Designing a nanobody against an immunoglobulin domain from Trichinella

The surface this nanobody covers is a group of beta strands and neighbouring loops on a putative immunoglobulin domain protein from Trichinella. It mixes charged and nonpolar side chains with exposed backbone. Every structure here is computed, and every reported effect is a model's assessment of the interface, not a measurement.

Target sequence: MWLKENVSVTALSSAEMRGELQLRCDAEGYDEPLYRWYHNGHRLRRSERVTWRGRRLTVHAVTVHDNGVYSCEAENSAGIVRSFEDYVLSLPVR

Starting nanobody: DVQLVESGGGLVNPGGSLRLSCAASGRGFSLYNVGWFRQAPGKEREFVVAILWNGRTSDAVSLEGRFTISRDNAKNTVYLQINSLRPEDTAVYYCASSRFILPDGTISEKHVDYWGQGTLVTVSS

Computed backbone of the complex, before any changes:
């Protein structure tokens, strides 16, 4: 059982107003980690707009209210590690 | 880059109490799990207690609940209250930060990202 210490949140697509934000939690470990997602330190919950499968998070129809810091945690039987390089969404405010 | 500075050590009588502080400078302190380690003369450094970034705590079972940890993210500071001090608590106490937590909620030295320089606690015999 192992879990690597360094975890990054990587954007898979450019986010534009009303577009889609796709992020990946770049963790490595065995057994396969479970993932948790955070926005500005608050646990994200599944909804029509916020979905994830494993390490991949999707936020649909983004607005300025989705701006801020996205982080993840990866957990397996070796431990829990939080992302050290987070993603910052900065859509323009009109 | 986080810098950790411990304070609050000193000479105390057995049965007394001390409050240690770990003040952090630098970005992102609220994102780190923080632990205290100690090293008694002639001994290896050992884990004492940790507080996670989300506020959960864990401690070494052998401490009998005498150590209480808390954090104030607005002040970038973690506090360690040590009660019912015993001569065997004499040690240099180190603050440590980590993004990695073991399954039992403790911090391994190999996963520590930043160490403080230590503060000496002496309990007279």
């Amino acid at each position: 059982m192992w879990l690597k210490e360094n975890v990054s949140v990587t954007a898979l697509s450019s986010a534009e107003m009303r577009g889609e934000l796709q992020l990946r939690c770049d963790a490595e470990g065995y057994d396969e980690p479970l993932y948790r997602w955070y926005h500005n330190g608050h646990r994200l919950r599944r909804s029509e707009r916020v979905t994830w499968r494993g390490r991949r998070l999707t936020v649909h129809a983004v607005t300025v209210h989705d701006n801020g810091v996205y982080s993840c945690e990866a957990e397996n039987s070796a431990g829990i590690v939080r992302s050290f390089e987070d993603y910052v969404l900065s859509l323009p405010v009109r | 880059d986080v810098q950790l500075v411990e304070s609050g050590g000193g000479l105390v009588n057995p049965g007394g109490s001390l409050r240690l502080s770990c003040a952090a400078s630098g970005r992102g302190f609220s994102l780190y799990n923080v632990g205290w380690f100690r090293q008694a003369p002639g001994k290896e450094r050992e884990f004492v207690v940790a507080i996670l970034w989300n506020g959960r705590t864990s401690d070494a079972v052998s401490l009998e609940g005498r150590f209480t940890i808390s954090r104030d993210n607005a002040k970038n500071t973690v506090y360690l209250q040590i009660n019912s001090l015993r001569p065997e608590d004499t040690a240099v106490y180190y603050c440590a930060s980590s993004r990695f937590i073991l399954p039992d909620g403790t911090i391994s030295e190999k996963h520590v990202d930043y160490w403080g320089q230590g503060t000496l606690v002496t309990v007279s015999s």

Numbering runs sequentially along each chain, without an antibody convention. Among the binder's three recognition loops, CDR1 places Leu31 against target Arg82, CDR2 places Trp53 against target Tyr38, Glu73 and Arg82, and CDR3 runs alongside the strand bearing target Ile80. Mutations are always in the binder, and each variant is made from and compared with the parent sequence, the best design so far.

1. The W53R variant is set against the parent sequence, and its predicted binding is far inferior. Binder Trp53 lies against target Tyr38, Glu73 and Arg82 and hydrogen bonds to Glu73. With arginine, the model cannot place the binder reliably. Arginine could in principle pair with the glutamate, but it lacks the broad indole ring and brings positive charge toward Arg82.

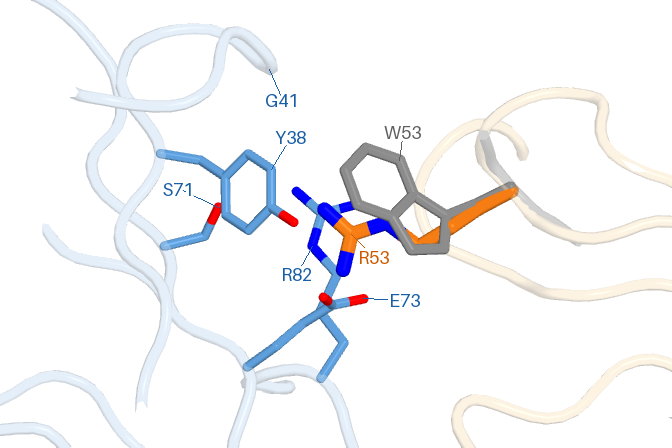
W53R superimposed on the parent's pose near target Tyr38, Glu73 and Arg82, with the old side chain gray, the new one orange and target residues blue. Each close-up shows one of several predicted models, with close polar atoms joined by dashes; the text follows the consensus of the predictions, so the two can differ.

2. Introducing L31V leaves predicted affinity essentially unchanged. Valine meets target Arg82 as leucine does, so this contact seems not to need the longer side chain. Binder Arg99 gains a hydrogen bond to target Asn6, and binder Ile101 settles against target Ile80, without net benefit. The parent stays.

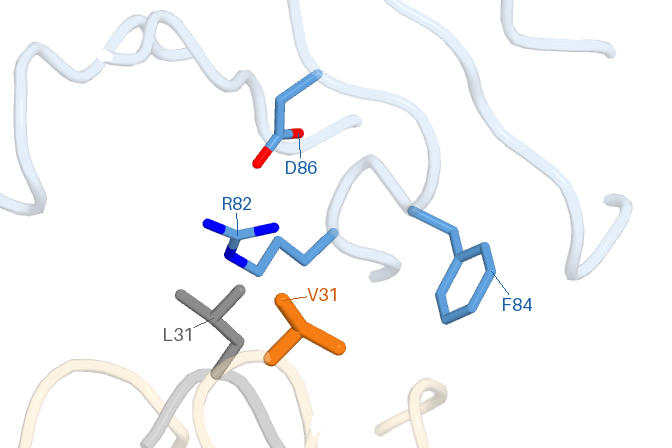
L31V beside target Arg82, Phe84 and Asp86.

3. H111W greatly weakens predicted affinity. Binder His111, in CDR3, rests against target Glu5, whereas the tryptophan variant has no dependable docking arrangement. A large, mostly nonpolar ring may be hard to accommodate beside this carboxylate.

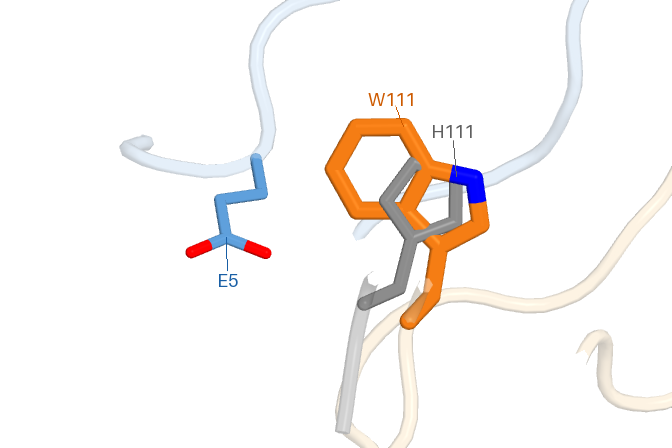
H111W with target Glu5.

4. For L31K/W53R/F100I, modelled binding is far inferior to the parent's. In the parent, Leu31 touches target Arg82, Trp53 covers its patch around Glu73, and Phe100 spreads across target Leu3, Glu5, Gly79 and Val81. The variant's placement is uncertain. Because W53R alone causes a large drop, we learn little about the other two mutations.

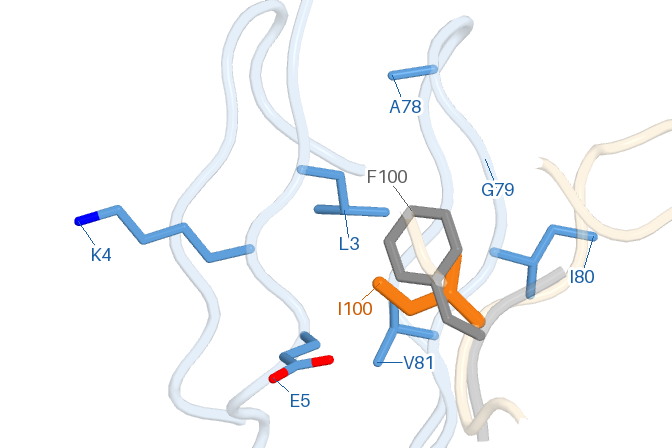
F100I among target Leu3, Glu5, Gly79 and Val81.

5. Introducing W53N sharply decreases predicted affinity, and no credible complex emerges. Asparagine can donate a hydrogen bond, as tryptophan does to target Glu73, but is probably too short to span Tyr38 and Arg82 as well. Together with the arginine result, this suggests that hydrogen bonding capacity cannot replace the ring.

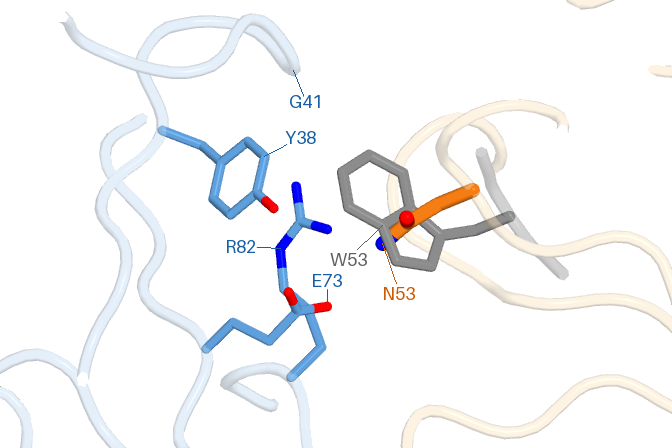
W53N facing target Tyr38, Glu73 and Arg82.

6. L102V weakens predicted affinity. Binder Leu102 only grazes target Ala78 and Gly79, yet with valine the model loses confidence in the binding arrangement. So light a contact does not explain the result; leucine may help to shape CDR3.

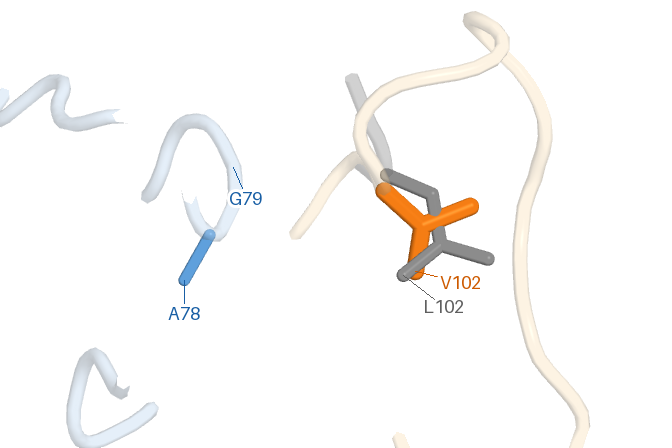
L102V near target Ala78 and Gly79.

7. Set against the parent, R99E is predicted to bind far less well. Binder Arg99 makes a backbone hydrogen bond with target Arg82 and leans on Phe84, while the variant finds no trustworthy placement. Glutamate keeps the backbone groups, so the likely causes are its shorter reach and its negative charge in a region that includes target Glu5.

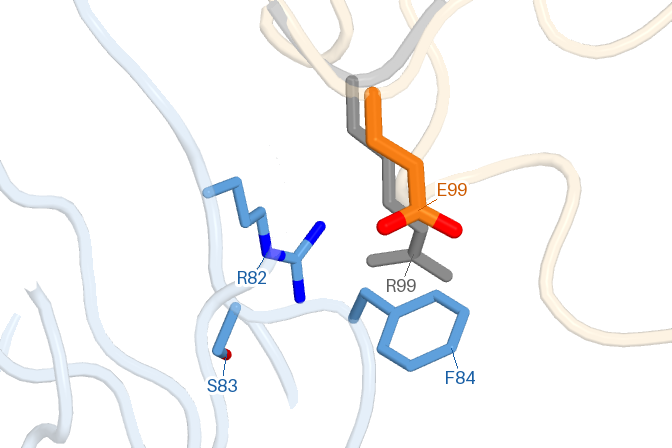
R99E overlaid on the parent's pose, with target Arg82, Ser83 and Phe84.

8. Introducing H111F decreases predicted affinity. The histidine's contact with target Glu5 again gives way to an unresolved complex. Phenylalanine is closer to histidine in size but has no polar ring atoms. Both replacements suggest that a hydrophobic aromatic group suits this position poorly.

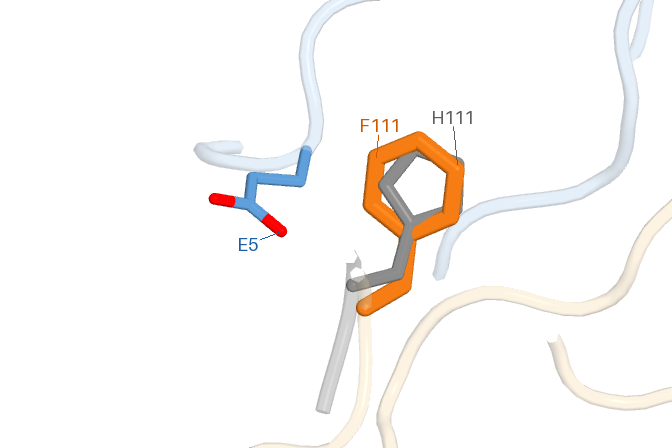
H111F with target Glu5.

9. L102W lowers predicted affinity. Leucine's glancing contact with target Ala78 and Gly79 is replaced by no well-defined interface. Since both a smaller and a larger side chain do worse, leucine's particular shape may matter to the loop, though the contacts cannot confirm this.

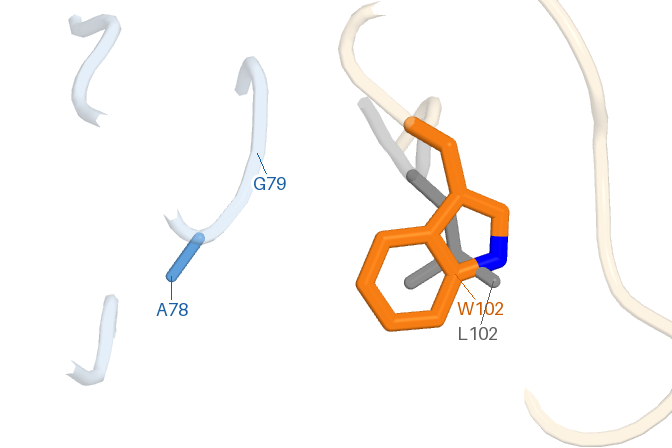
L102W near target Ala78 and Gly79.

10. The V34I/W53R/R56I variant is far inferior to the parent in computed binding, with no reliable docked structure. Binder Val34 and Arg56 make no consistent target contact in the parent. Losing Trp53 from its site on target Tyr38, Glu73 and Arg82 could account for the whole drop, so neither isoleucine can be judged.

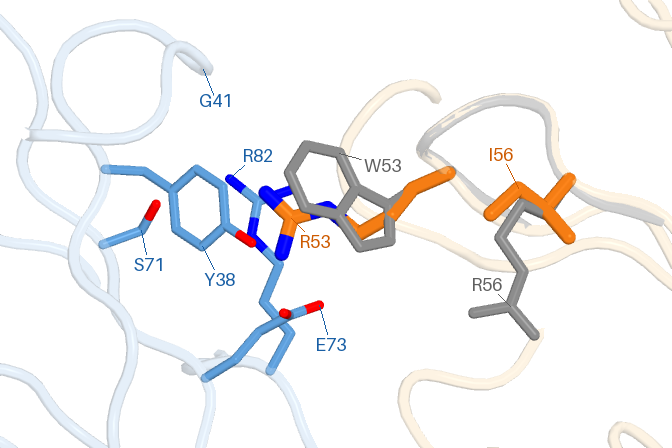
W53R and R56I superimposed on the parent's pose, with target Tyr38, Glu73 and Arg82.

11. Introducing P103I leaves predicted affinity about where it was. Binder Pro103 sits on target Ala78 and Gly79, while isoleucine reaches Glu75, Ser77 and Ile80. Binder Phe100 and Ile101 gain contacts, but His111 leaves target Glu5 and binder Asp113 approaches that like charge. These changes may cancel, and the parent remains the starting sequence.

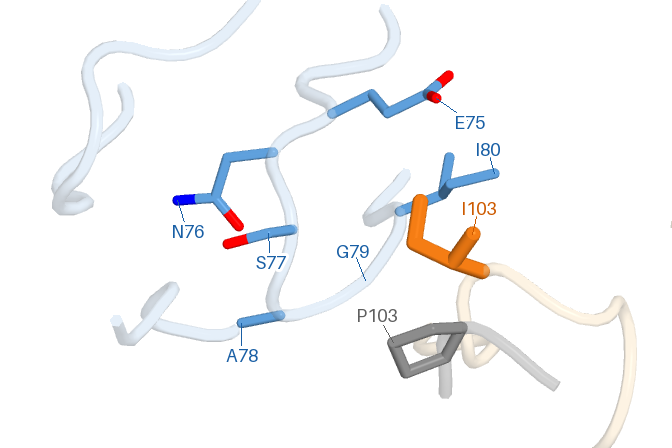
P103I beside the target segment from Glu75 to Ile80.

12. L31T leaves predicted affinity roughly as it is. Threonine preserves leucine's contact with target Arg82, and binder Asp113 again comes near target Glu5. Like valine, this small side chain finds no new partner, so it is not retained.

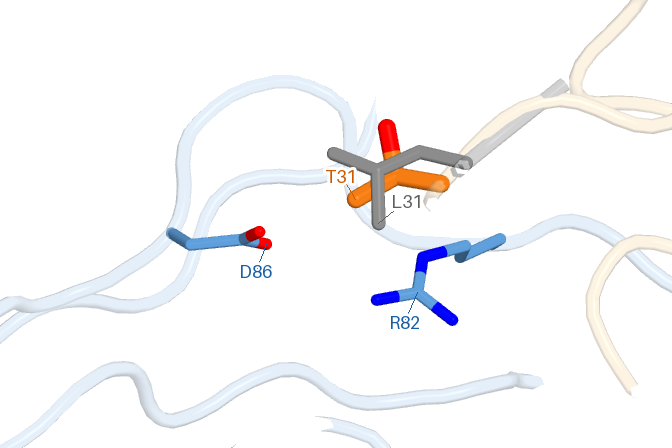
L31T near target Arg82 and Asp86.

13. When I101V is set against the parent, its predicted binding is far superior. Binder residue 101 keeps its backbone hydrogen bond to target Ile80, and valine also nestles against that residue. Binder Pro103 adds contact with target Ser77. However, Arg99 loses its backbone bond to target Arg82, His111 withdraws from target Glu5, and Asp113 nears it. Valine favors strand geometry and, being one carbon smaller, may seat the loop better. The contacts alone do not explain so large a gain, since isoleucine also touches Ile80 in some variants. This becomes the parent sequence.

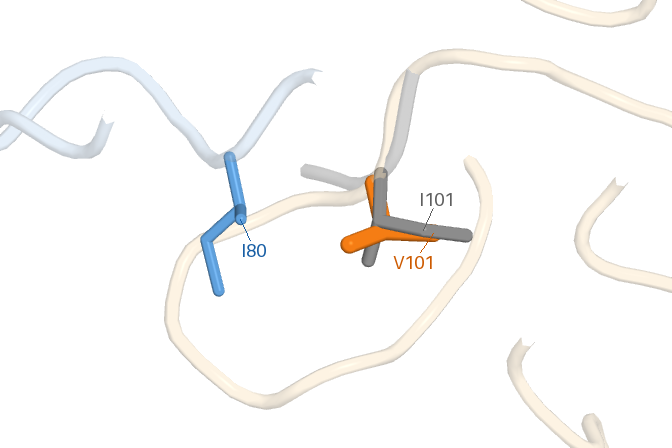
I101V alongside target Ile80.

14. Introducing L31K increases predicted affinity. Where leucine touches only target Arg82, lysine lies along Arg82 and Phe84, hydrogen bonds to the Phe84 backbone and forms a salt bridge with Asp86. These gains apparently outweigh the like charge of Arg82. Lysine's long chain can preserve nonpolar contact while delivering a charge, which valine and threonine cannot do. The mutation joins I101V in the parent, having been impossible to judge beside W53R in variant 4.

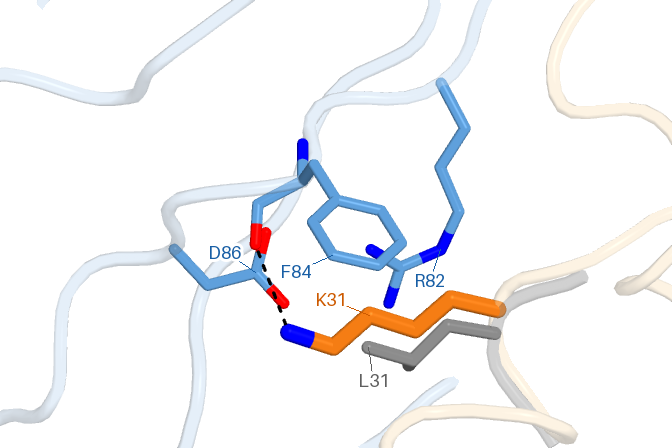
L31K with target Arg82, Phe84 and Asp86.

15. L52Q/F100L/H111N improves predicted affinity. Binder Leu52 has no steady contact, whereas glutamine brushes target Glu73. At position 100, phenylalanine's contacts with target Leu3, Glu5, Ala78 and Gly79 become leucine's with Leu3, Gly79 and Ile80. Asn111, like the histidine, only skims target Glu5. Binder Arg99 gives up a hydrogen bond to target Asn6, lies against Glu5 and bonds to the Arg82 backbone. The smaller leucine may make room for this, but no mutation can be credited separately. All three are carried forward.

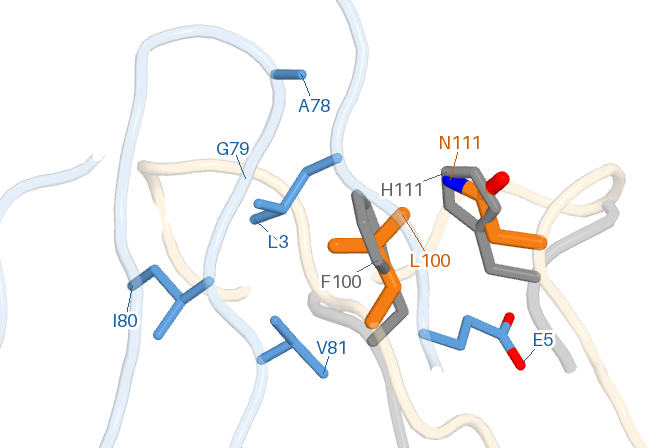
F100L and H111N near target Leu3, Glu5, Gly79 and Ile80.

16. Compared with this parent, W53Y/V101I/P103T is far inferior in predicted binding. Binder Tyr53 keeps the hydrogen bond to target Glu73 and the contact with Arg82, but misses Tyr38. Ile101 retains valine's interactions with target Ile80. Thr103 touches target Glu75 and Gly79, leaving Ser77 and Ala78, while binder Leu100 shifts from Gly79 and Ile80 to Val81. Reversing the favorable I101V probably contributes, although the three effects cannot be separated.

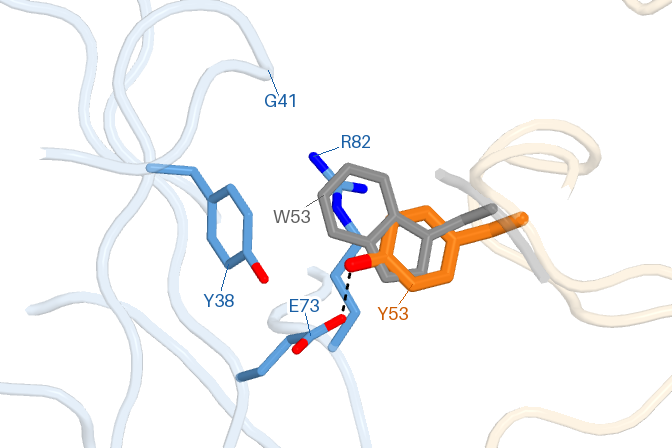
W53Y facing target Tyr38, Glu73 and Arg82.

17. Introducing P103D greatly decreases predicted affinity. Proline fits against target Ser77, Ala78 and Gly79, while aspartate makes only faint contact with Glu75, Gly79 and Ile80. Binder Leu100 also loses target Leu3 and gains Val81. Since isoleucine is tolerated here in an earlier parent, lost nonpolar contact and a negative charge near Glu75 are likelier causes than removal of the proline ring itself.

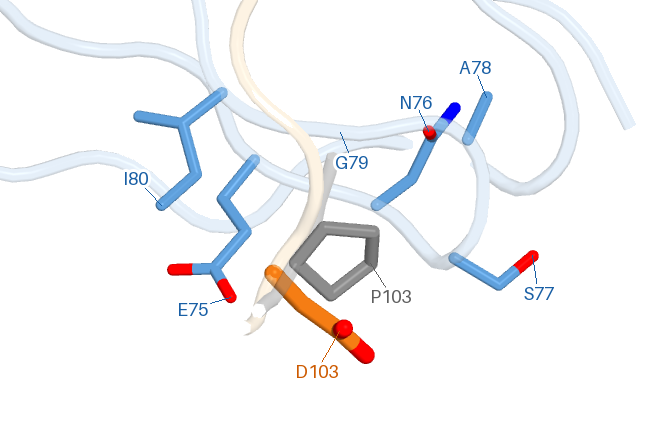
P103D beside the target segment from Glu75 to Ile80.

18. W53F/R99T/L100K markedly weakens predicted affinity. Binder Phe53 still meets target Glu73 and Arg82, but loses Tyr38 and cannot supply the hydrogen bond. Thr99 bonds to target Glu5 while giving up Phe84 and the Arg82 backbone. Lys100 bonds to the target Leu3 backbone and touches Glu5 and Val81, abandoning Gly79 and Ile80. The new polar contacts apparently fail to compensate, though each mutation's share is unknown.

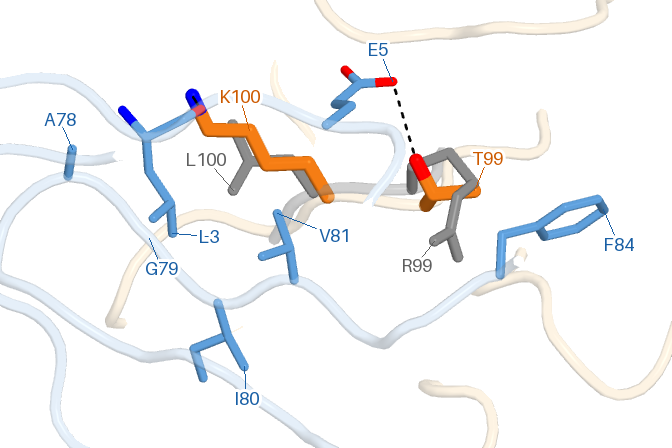
L100K and R99T with target Leu3, Glu5, Val81 and Phe84.

19. The N111D variant is indistinguishable from the parent in predicted binding. Binder residue 111 makes only marginal contact with target Glu5 as either asparagine or aspartate, which may explain why the added negative charge costs nothing evident. Asparagine stays.

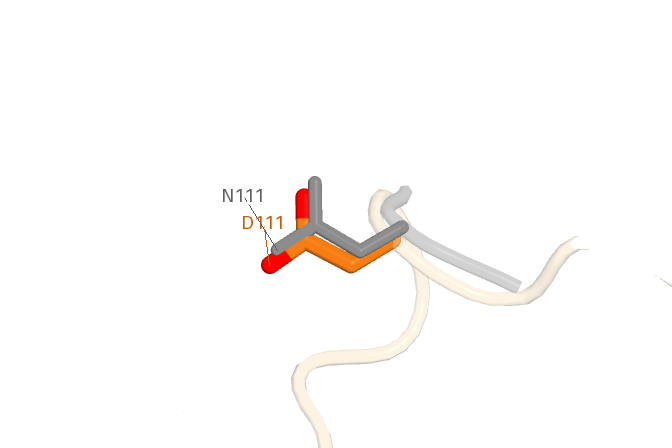
N111D, with no target residue close enough to be drawn.

The best design overall is variant 15, which carries L31K/L52Q/F100L/I101V/H111N. It has a confidently modelled interface and is predicted to bind far better than the starting nanobody.

Final sequence: DVQLVESGGGLVNPGGSLRLSCAASGRGFSKYNVGWFRQAPGKEREFVVAIQWNGRTSDAVSLEGRFTISRDNAKNTVYLQINSLRPEDTAVYYCASSRLVLPDGTISEKNVDYWGQGTLVTVSS

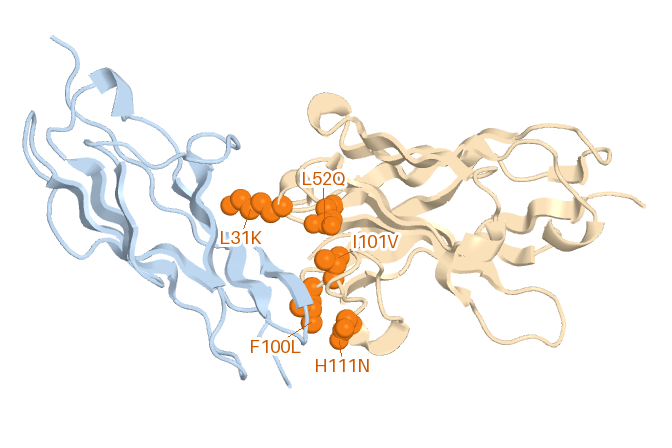
The whole final complex, with the target pale blue, the binder pale orange and side chains that differ from the start as orange spheres.

The predictions favor a binder that pairs its backbone with target Ile80 and fits side chains closely on either side. At binder position 101, valine is clearly preferred to isoleucine. Position 53 favors tryptophan, which spans target Tyr38, Glu73 and Arg82 while donating a hydrogen bond. Arginine and asparagine do poorly there, and the smaller aromatics appear only in unfavorable combinations. Position 31 benefits from lysine's reach and positive charge, which engage target Phe84 and Asp86, with binder Tyr32 also resting on Phe84.

Elsewhere in CDR3, the models favor arginine at 99, against target Glu5, Phe84 and the Arg82 backbone, and leucine at 102, despite its scant contact. Position 103 suits a nonpolar residue, proline or, in an earlier parent, isoleucine, near target Ser77. Leucine at 100, covering target Leu3, Gly79 and Ile80, and glutamine at 52 are supported only as part of a combination. Position 111 accepts a small polar side chain. The predictions argue against acidic residues at 99 and 103, hydrophobic aromatics at 111, and valine or tryptophan at 102.